The target was 1,4-dihydroxy-2-naphthoyl-CoA hydrolase from Bacteroides.

Target sequence: MGNLGIQYTYASSGRIEAVMPVDKRTRQPFGILHGGATLALAETVAGMGSILICEPDEIIVGMQVSGNHLSSAHEGDTVRAVGTIIHKGRSSHVWNVDVFTSTDKLISSIRVVNSVLKKK

Starting nanobody, numbered sequentially along the chain: QVQLQESGGGLVQAGGSLRLSCAASGTIISDNNMGWYRQAPGKERELVAGIFTSGSIVYADSVKSRFTISRDNAKNTVYLQMNSLKPEDTAVYYCAAIRPGPVITSYWGQGTQVTVSS

Predicted starting complex, target first:
Amino acid sequence: MGNLGIQYTYASSGRIEAVMPVDKRTRQPFGILHGGATLALAETVAGMGSILICEPDEIIVGMQVSGNHLSSAHEGDTVRAVGTIIHKGRSSHVWNVDVFTSTDKLISSIRVVNSVLKKK
Amino acid sequence: QVQLQESGGGLVQAGGSLRLSCAASGTIISDNNMGWYRQAPGKERELVAGIFTSGSIVYADSVKSRFTISRDNAKNTVYLQMNSLKPEDTAVYYCAAIRPGPVITSYWGQGTQVTVSS
């Protein structure tokens, strides 16, 4: 995730939260947060959530990221991602990641699926 | 190869303090999300504190304000200062390094026992 400025703010089993600034690393021209940066934030958050709850002999590999972009966030804001596990399976985790502006406006709701593999 | 070596555990009375150290070799701690986990008998392993590559820090609700995670990049060592210890903090404490990336992997120490007596 290169230097997107993602900073974790909360972590527990099945819940993880992070913030990301809207700046020149994450914005489209004219100051609107790029939808792809929002998906990258969600994938990052869910991946960290998965590794925190899996066994020491397991690794996490992203399988799918899909979501709906519902509103805009603008340069100068800091968005907040809230990851909540929906399903913790033996070989996969399903996360929901909702992304909000600093004023709690929901801008994206994203589903992330991670594969859980054993270390060789 | 990555190795993590915990030290500083022991027996302490409730209200006391301990400082755990995690010396790393085979990796640079600033390239990893570093964390302390604990596991008490019959319980699941739980995250106690994490310090991420960004420098951001998180704590479990049960240890907030009592524990402090820190790192010394020059010594390649992560610390956990544990104050106001309670019997409920009794557990084996593990240091972990999580390498970020498209494939997320972790490395673990062997653990150090912390026992808090009443």
């Amino acid at each position: 995730m290169g230097n997107l400025g993602i900073q974790y703010t909360y972590a527990s089993s099945g819940r993880i939260e992070a913030v990301m600034p809207v700046d020149k690393r994450t914005r489209q021209p004219f100051g609107i947060l790029h939808g792809g940066a929002t998906l990258a934030l969600a994938e990052t958050v869910a991946g960290m959530g998965s590794i925190l709850i899996c066994e020491p002999d397991e690794i996490i590999v992203g399988m799918q990221v899909s979501g709906n972009h519902l509103s805009s966030a603008h340069e100068g804001d800091t968005v907040r991602a809230v990851g909540t596990i929906i399903h913790k399976g033996r070989s996969s985790h399903v996360w929901n990641v909702d992304v909000f502006t600093s004023t709690d406006k929901l801008i994206s709701s994203i589903r992330v699926v991670n594969s859980v593999l054993k270390k060789k | 190869q990555v190795q993590l070596q915990e030290s500083g555990g022991g027996l302490v009375q409730a209200g006391g303090s301990l400082r755990l150290s995690c010396a790393a070799s085979g990796t640079i701690i600033s390239d990893n999300n570093m964390g302390w986990y604990r596991q008490a008998p019959g319980k699941e392993r739980e995250l106690v504190a994490g310090i991420f590559t960004s420098g951001s820090i998180v704590y479990a609700d049960s240890v907030k304000s009592r524990f402090t995670i820190s790192r010394d990049n020059a010594k390649n060592t992560v610390y956990l200062q544990m104050n106001s210890l309670k019997p409920e903090d009794t557990a084996v404490y593990y240091c972990a390094a999580i390498r970020p990336g498209p494939v997320i992997t972790s490395y673990w120490g062997q653990g150090t026992q912390v026992t808090v007596s009443s």

All structures and changes in binding described here were computational predictions, and none was checked by experiment.

## Mutant 1: N33D/I104P

In the starting binder, N33 of CDR1 rested against target M48. I104 of CDR3 contacted target G47, I51 and I60, pairing backbones with I60. The double mutation was predicted to be strongly deleterious.

D33 only grazed target M48, and P104 kept just target I51. Proline lacks an amide hydrogen and restricts the backbone, which may explain the lost pairing, although the mutations were not separated. The starting design remained the current lead.

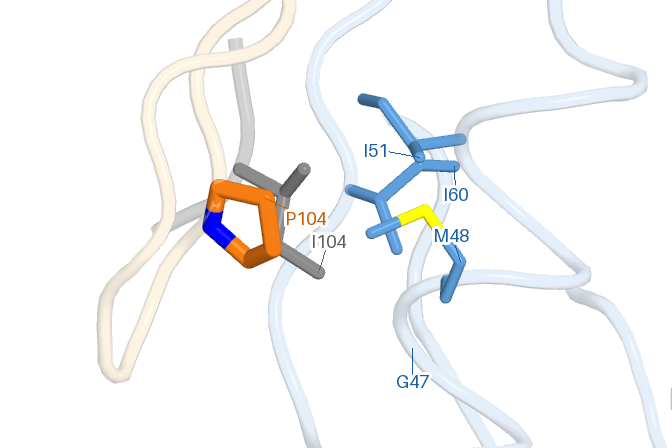
Binder mutation I104P, with the old side chain in gray, the new one in orange, and target G47, M48, I51 and I60 in blue. Each close-up shows one of several predicted models, with close polar atoms joined by dashes; the description keeps to bonds found in a majority of the models.

## Mutant 2: F52H/T105M

The binder's F52, in CDR2, lay against target Y8 and M48, while T105, in CDR3, touched target I59. This mutant was far inferior by the score.

No reliable bound arrangement emerged. The more polar histidine may have suited the hydrophobic patch poorly, but T105M could also have been responsible.

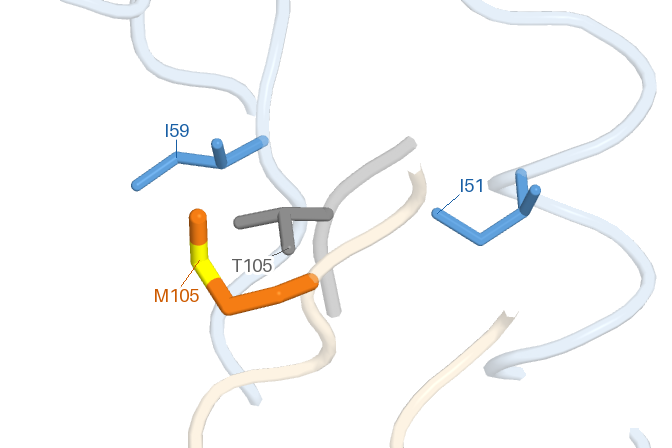
T105M beside target I51 and I59.

## Mutant 3: F52N/I104F

These mutations replaced the binder's ring on target Y8 and M48 and its isoleucine on target G47, I51 and I60. Together they were expected to reduce affinity.

F104 preserved the isoleucine's contacts and backbone pairing, whereas N52 left its partners and only brushed target I6. Binder R45 and S56 also lost hydrogen bonds. Removing the aromatic surface at 52 was the likelier cause.

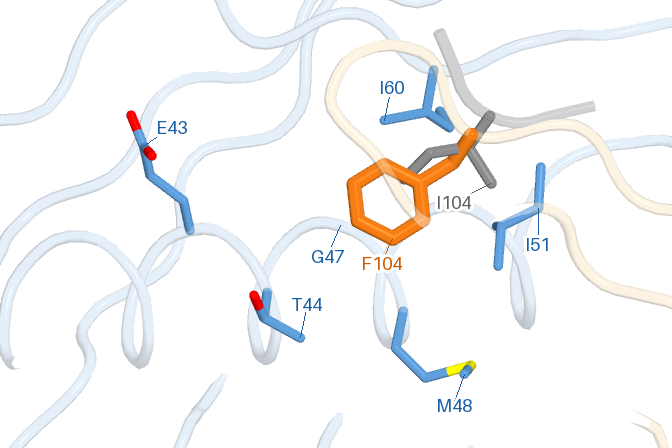
I104F among target T44, G47, M48, I51 and I60.

## Mutant 4: P102R/I104Y

P102 in the binder's CDR3 made only glancing contact with target I60, V61 and G62. I104 sat between the target helix bearing G47 and I51 and the strand bearing I60. The pair was computed to be favorable and became the current lead.

R102 stayed as peripheral as the proline. Y104 kept the old contacts, reached target M48 and hydrogen-bonded to the backbone of target T44. Binder Y37 also gained a hydrogen bond to the backbone of target L52. The tyrosine plausibly filled the site more fully, though this mutant alone could not assign the credit.

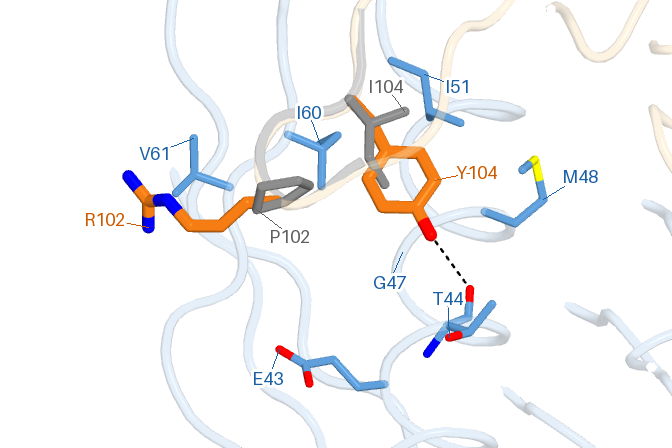
P102R/I104Y with target T44, G47, M48, I51, I60 and V61.

## Mutant 5: S56Y

In the binder's CDR2, S56 touched target Q7 and hydrogen-bonded to the backbone of target Y8. Tyrosine here was expected to hurt badly.

The binder could no longer be placed with confidence. A serine can bring its hydroxyl close to a strand backbone, and the much longer tyrosine probably could not fit the same geometry.

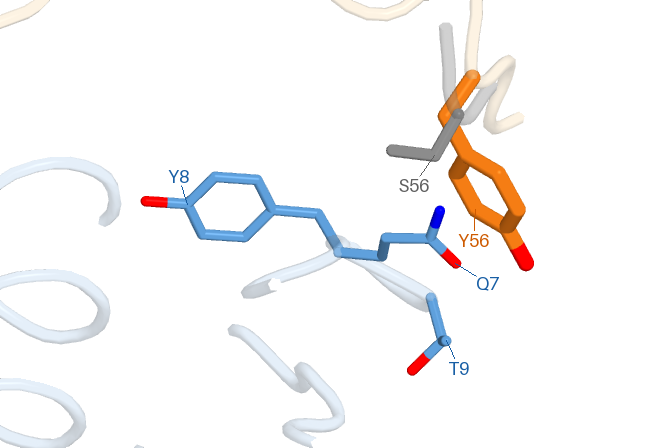
S56Y next to target Q7, Y8 and T9.

## Mutant 6: I57L

The neighboring binder residue, I57, only skimmed target Y8. Its replacement by leucine was predicted to be neutral and was not kept.

L57 made no persistent contact with the target. A conservative exchange at such a marginal position presumably had little to disturb.

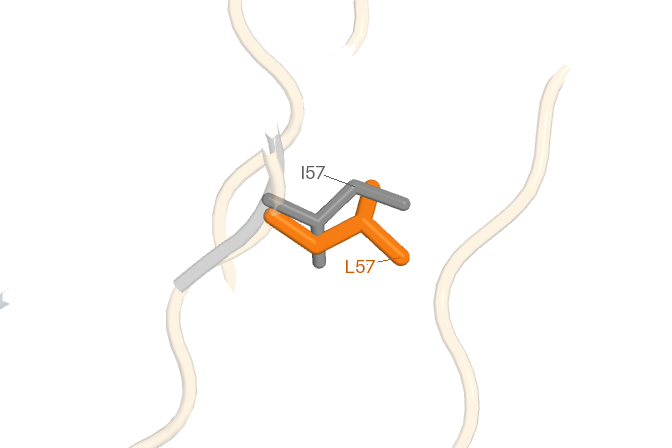
I57L, with no target residue near enough to be drawn.

## Mutant 7: I98V

I98 in the binder's CDR3 leaned on M48 and I51 of the target helix. Shortening it to valine was computed to be unfavorable.

V98 still reached both residues, but binder Y37 lost its hydrogen bond to target L52, and Y104 lost its packing against target I60. The extra carbon of isoleucine may have supported a snug fit that extended to its neighbors.

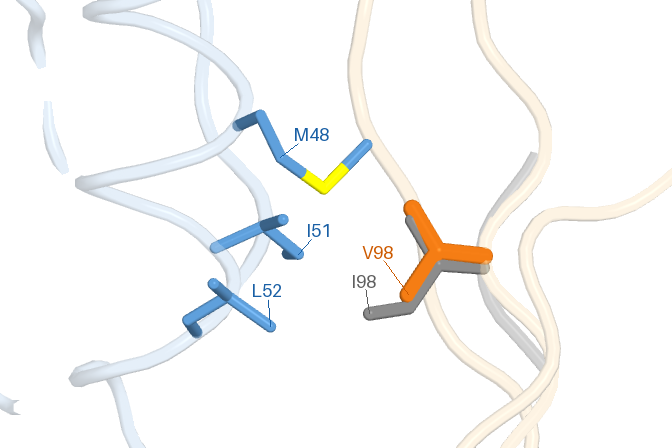
I98V facing target M48, I51 and L52.

## Mutant 8: R102L/Y104F

Binder R102 lay at the fringe of target I60, V61 and G62, while Y104 bridged the target's helix and strand and hydrogen-bonded to T44. The mutant was about equal by the score, so the current lead stood.

L102 remained peripheral. F104 retained target G47, M48 and I51 and the backbone pairing, but lost the T44 bond and the packing against I60. This suggested that the hydroxyl was dispensable, although the mutation at 102 could have offset a cost.

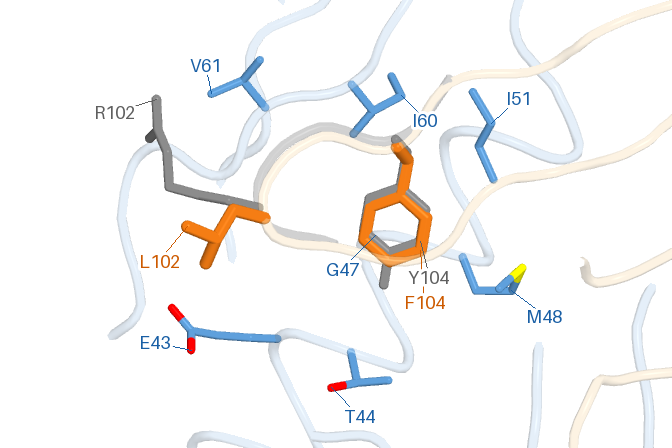
R102L/Y104F with target T44, G47, M48, I51, I60 and V61.

## Mutant 9: I98R/T105E

Charged residues replaced binder I98, which covered target M48 and I51, and T105, which met target I59. A large reduction in affinity was expected.

R98 kept target I51 and hydrogen-bonded to its backbone but left M48, as did binder Y104. E105 still touched target I59. A charged group probably made a poor substitute for isoleucine on the nonpolar helix face, though either mutation might have contributed.

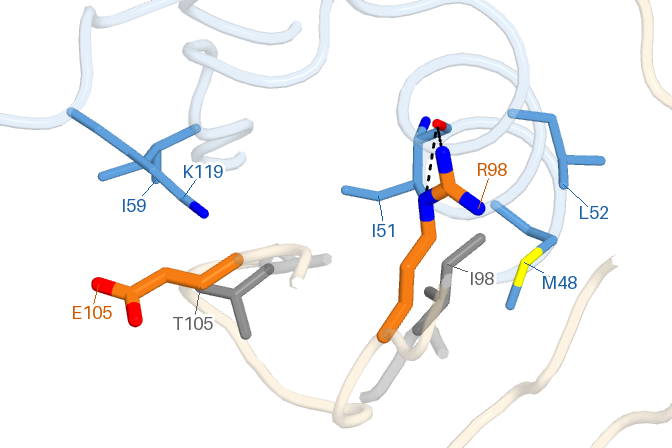
I98R/T105E near target M48, I51, L52, I59 and K119.

## Mutant 10: F52W/S106K

Binder F52 spanned target Y8 and M48. S106, in CDR3, touched target I51 and used its backbone to hydrogen-bond with target K119. Enlarging both residues was predicted to be highly deleterious.

W52 kept target Y8 but lost M48. K106 retained the serine's contacts and added hydrogen bonds to the backbones of target I51 and L52. Those bonds may not have repaid the lost packing or the cost of taking a charge out of water.

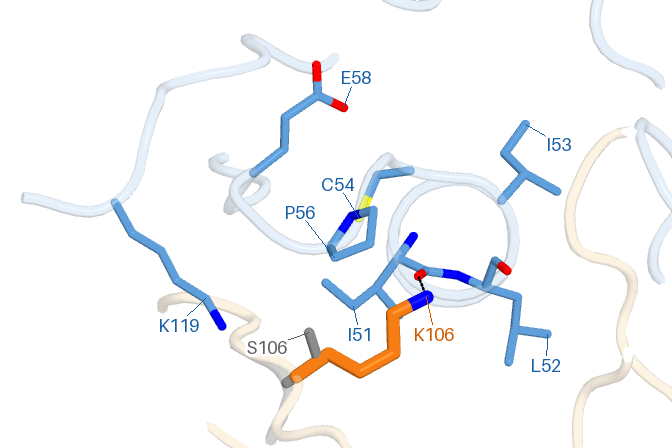
S106K with target I51, L52, C54, P56 and K119.

## Mutant 11: P100A/S106D

P100 in the binder's CDR3 had no lasting target contact, whereas S106 engaged target I51 and K119. This combination was computed to be very unfavorable.

The predicted complex was too uncertain for its contacts to be read. Aspartate may have been poorly accommodated beside the nonpolar target I51, but its effect was not isolated.

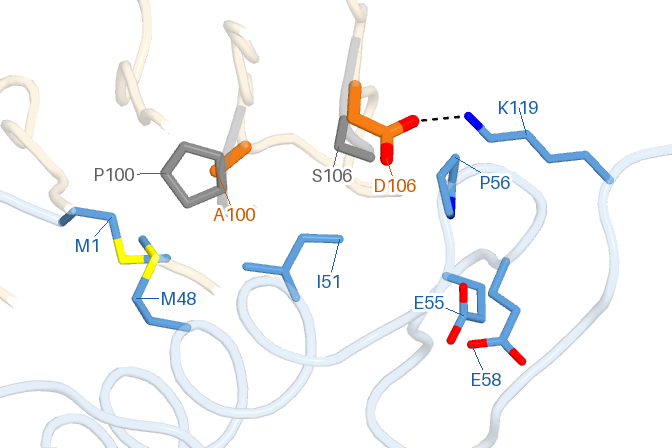
P100A/S106D with target M48, I51, E55, E58 and K119.

## Mutant 12: R102P

Binder R102, in light contact with target I60, V61 and G62, was returned to proline. The reversion was superior by the score and became the current lead, differing from the start only by I104Y.

P102 touched the same residues just as lightly, while binder V103 lost target I59 and S106 lost target I51. The contacts did not explain the gain, though proline may have steadied the loop. The comparison did identify I104Y as the helpful part of mutant 4.

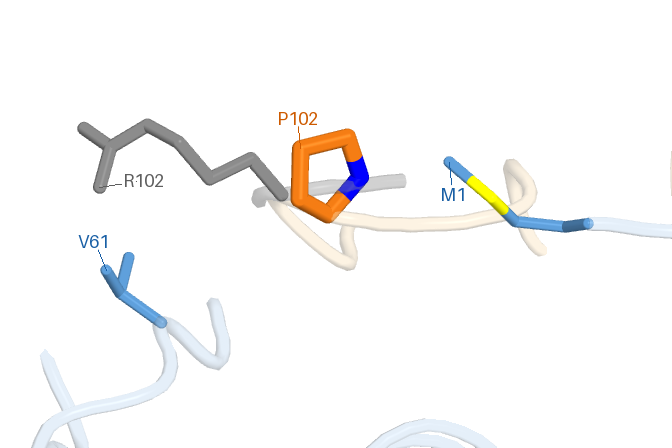
R102P near target M1 and V61.

## Mutant 13: T105E

Binder T105, which rested on target I59, was now mutated alone. Glutamate was expected to leave affinity essentially unchanged and was not carried forward.

E105 kept target I59 and also reached K119, with no evident benefit from the opposite charges. Its tolerance here pointed to I98R as the main liability in mutant 9.

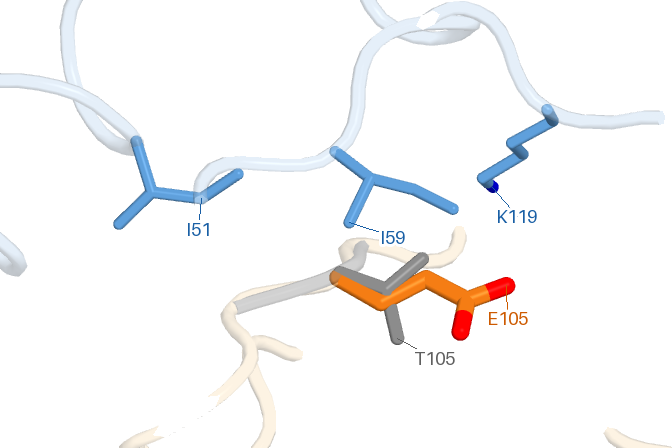
T105E beside target I51, I59 and K119.

## Mutant 14: V103E/Y107E

In the binder's CDR3, V103 contacted target V61, and Y107 only brushed target K119. The glutamates were predicted to be neutral, leaving the current lead in place.

E103 lay against target I59 and V61, and E107 remained marginal. The methylene groups of glutamate could plausibly stand in for valine while its charge stayed in water.

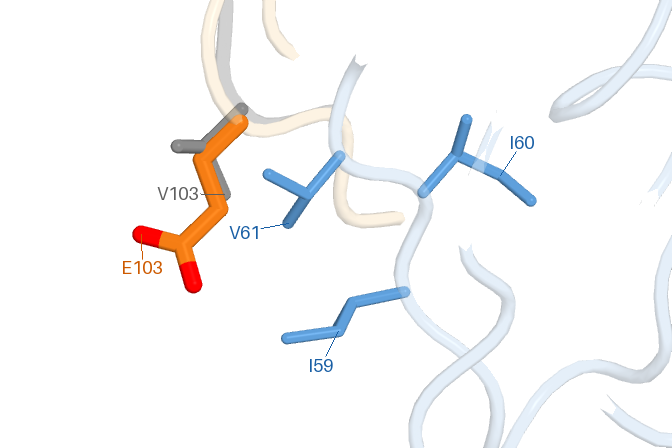
V103E alongside target I59, I60 and V61.

## Mutant 15: N33D/P100A

Binder N33 sat against target M48, and P100 had no consistent partner. Mutating both was expected to enhance affinity, and this mutant became the current lead.

D33 held on to target M48, A100 came within grazing distance of it, and binder V103 regained target I59. A subtle loop adjustment was a possible cause, but neither mutation could be credited alone. Both had appeared in much poorer mutants, which shifted suspicion onto their earlier partners, I104P and S106D.

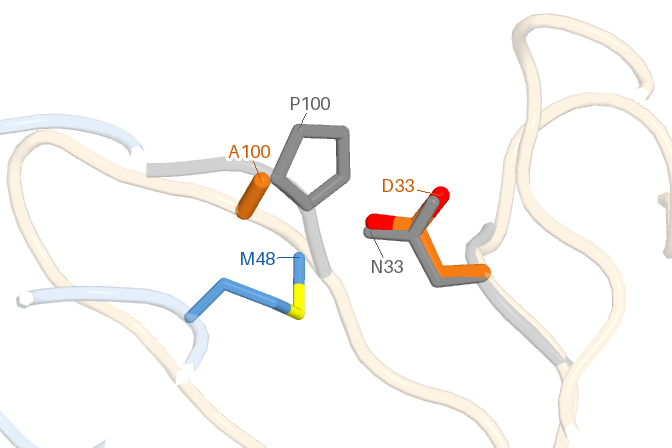
N33D/P100A around target M48.

## Mutant 16: S56E/Y104L

Binder S56 contacted target Q7 and the backbone of Y8, while Y104 engaged target T44, G47, M48, I51 and I60. By the score, this mutant was greatly inferior.

It yielded no trustworthy binding geometry. A longer residue at 56 and the loss of the ring at 104 were both plausible causes.

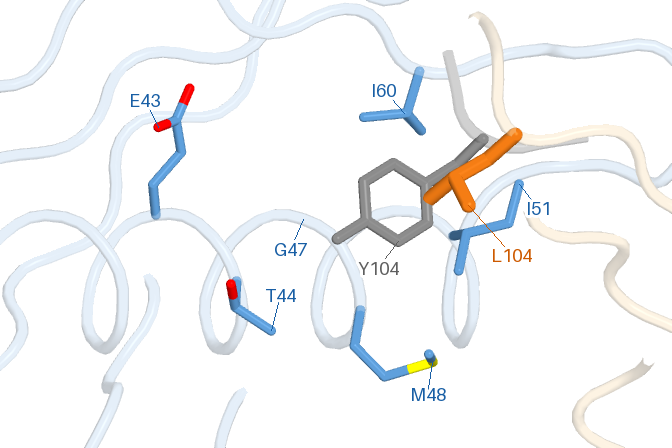
Y104L laid onto the earlier design's pose, with target T44, G47, M48, I51 and I60.

## Mutant 17: Y104D/T105V

The ring of binder Y104 lay between the target helix and I60, with T105 next to it on target I59. These mutations were expected to hurt severely.

Again, no dependable complex was predicted. Valine resembles threonine in shape, so the likelier problem was a short, charged aspartate in the largely hydrophobic site at 104.

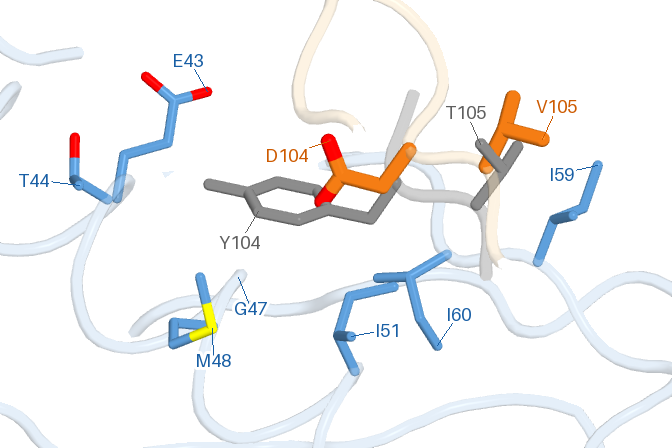
Y104D/T105V with target T44, G47, M48, I51, I59 and I60.

## Mutant 18: D33R/S106R

Binder D33 touched target M48, and the backbone of S106 hydrogen-bonded to target K119. Arginine at both positions was computed to be strongly unfavorable, and the current lead was retained.

R33 contacted target M48 and L52. R106 hydrogen-bonded to the backbones of target I51, L52 and C54 but gave up K119. Elsewhere, binder L47 lost target L52, and S56 lost its bond to target Y8. The bulky cations may have made their new contacts at the expense of the overall fit.

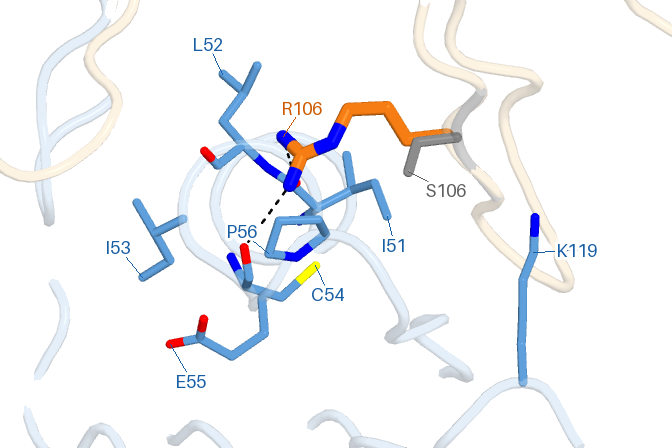
S106R with target I51, L52, C54, P56 and K119.

## The final design and the target's preferences

The best design was mutant 15, which carried N33D/P100A/I104Y relative to the start. It was far superior to the starting nanobody by the score, and its interface was predicted with confidence.

Final sequence: QVQLQESGGGLVQAGGSLRLSCAASGTIISDNDMGWYRQAPGKERELVAGIFTSGSIVYADSVKSRFTISRDNAKNTVYLQMNSLKPEDTAVYYCAAIRAGPVYTSYWGQGTQVTVSS

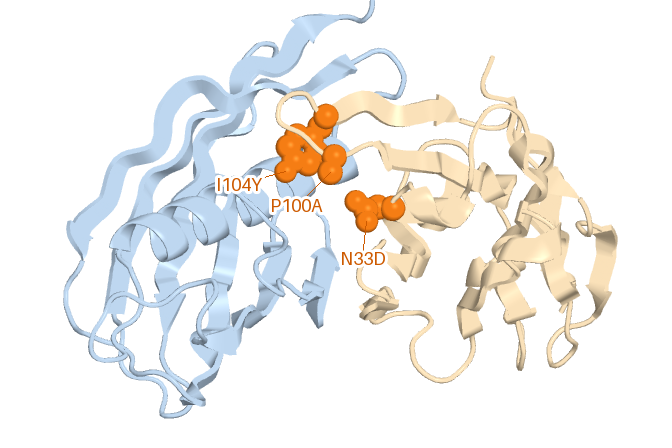
The whole final complex, with the target in pale blue, the binder in pale orange and side chains that differ from the start as orange spheres.

The predictions favored hydrophobic coverage of the target helix at G47, M48 and I51, together with backbone pairing to target I60. Binder position 104 supplied both. Tyrosine, which also hydrogen-bonded to target T44, was the best-supported choice, with phenylalanine a possible alternative. Isoleucine was preferred at binder 98, phenylalanine at 52, and a small serine at 56 against the backbone of target Y8.

Binder V58 on target Y8 to Y10 completed the interface, along with framework residues Y37 and L47 on target L52, R45 and W108 on target P56, and D61 on target Y10. None of these was varied. The predictions also favored binder D33 with A100, and proline over arginine at 102, while tolerating leucine at 57 and glutamate at 103, 105 and 107.

They argued against a bulky residue at binder 56 and a shorter or charged one at 98. Proline or aspartate at 104, replacements for F52 and charges at 106 also looked best avoided, although that evidence came only from double mutants. Extra hydrogen bonds were not predicted to rescue mutants that lost established hydrophobic packing.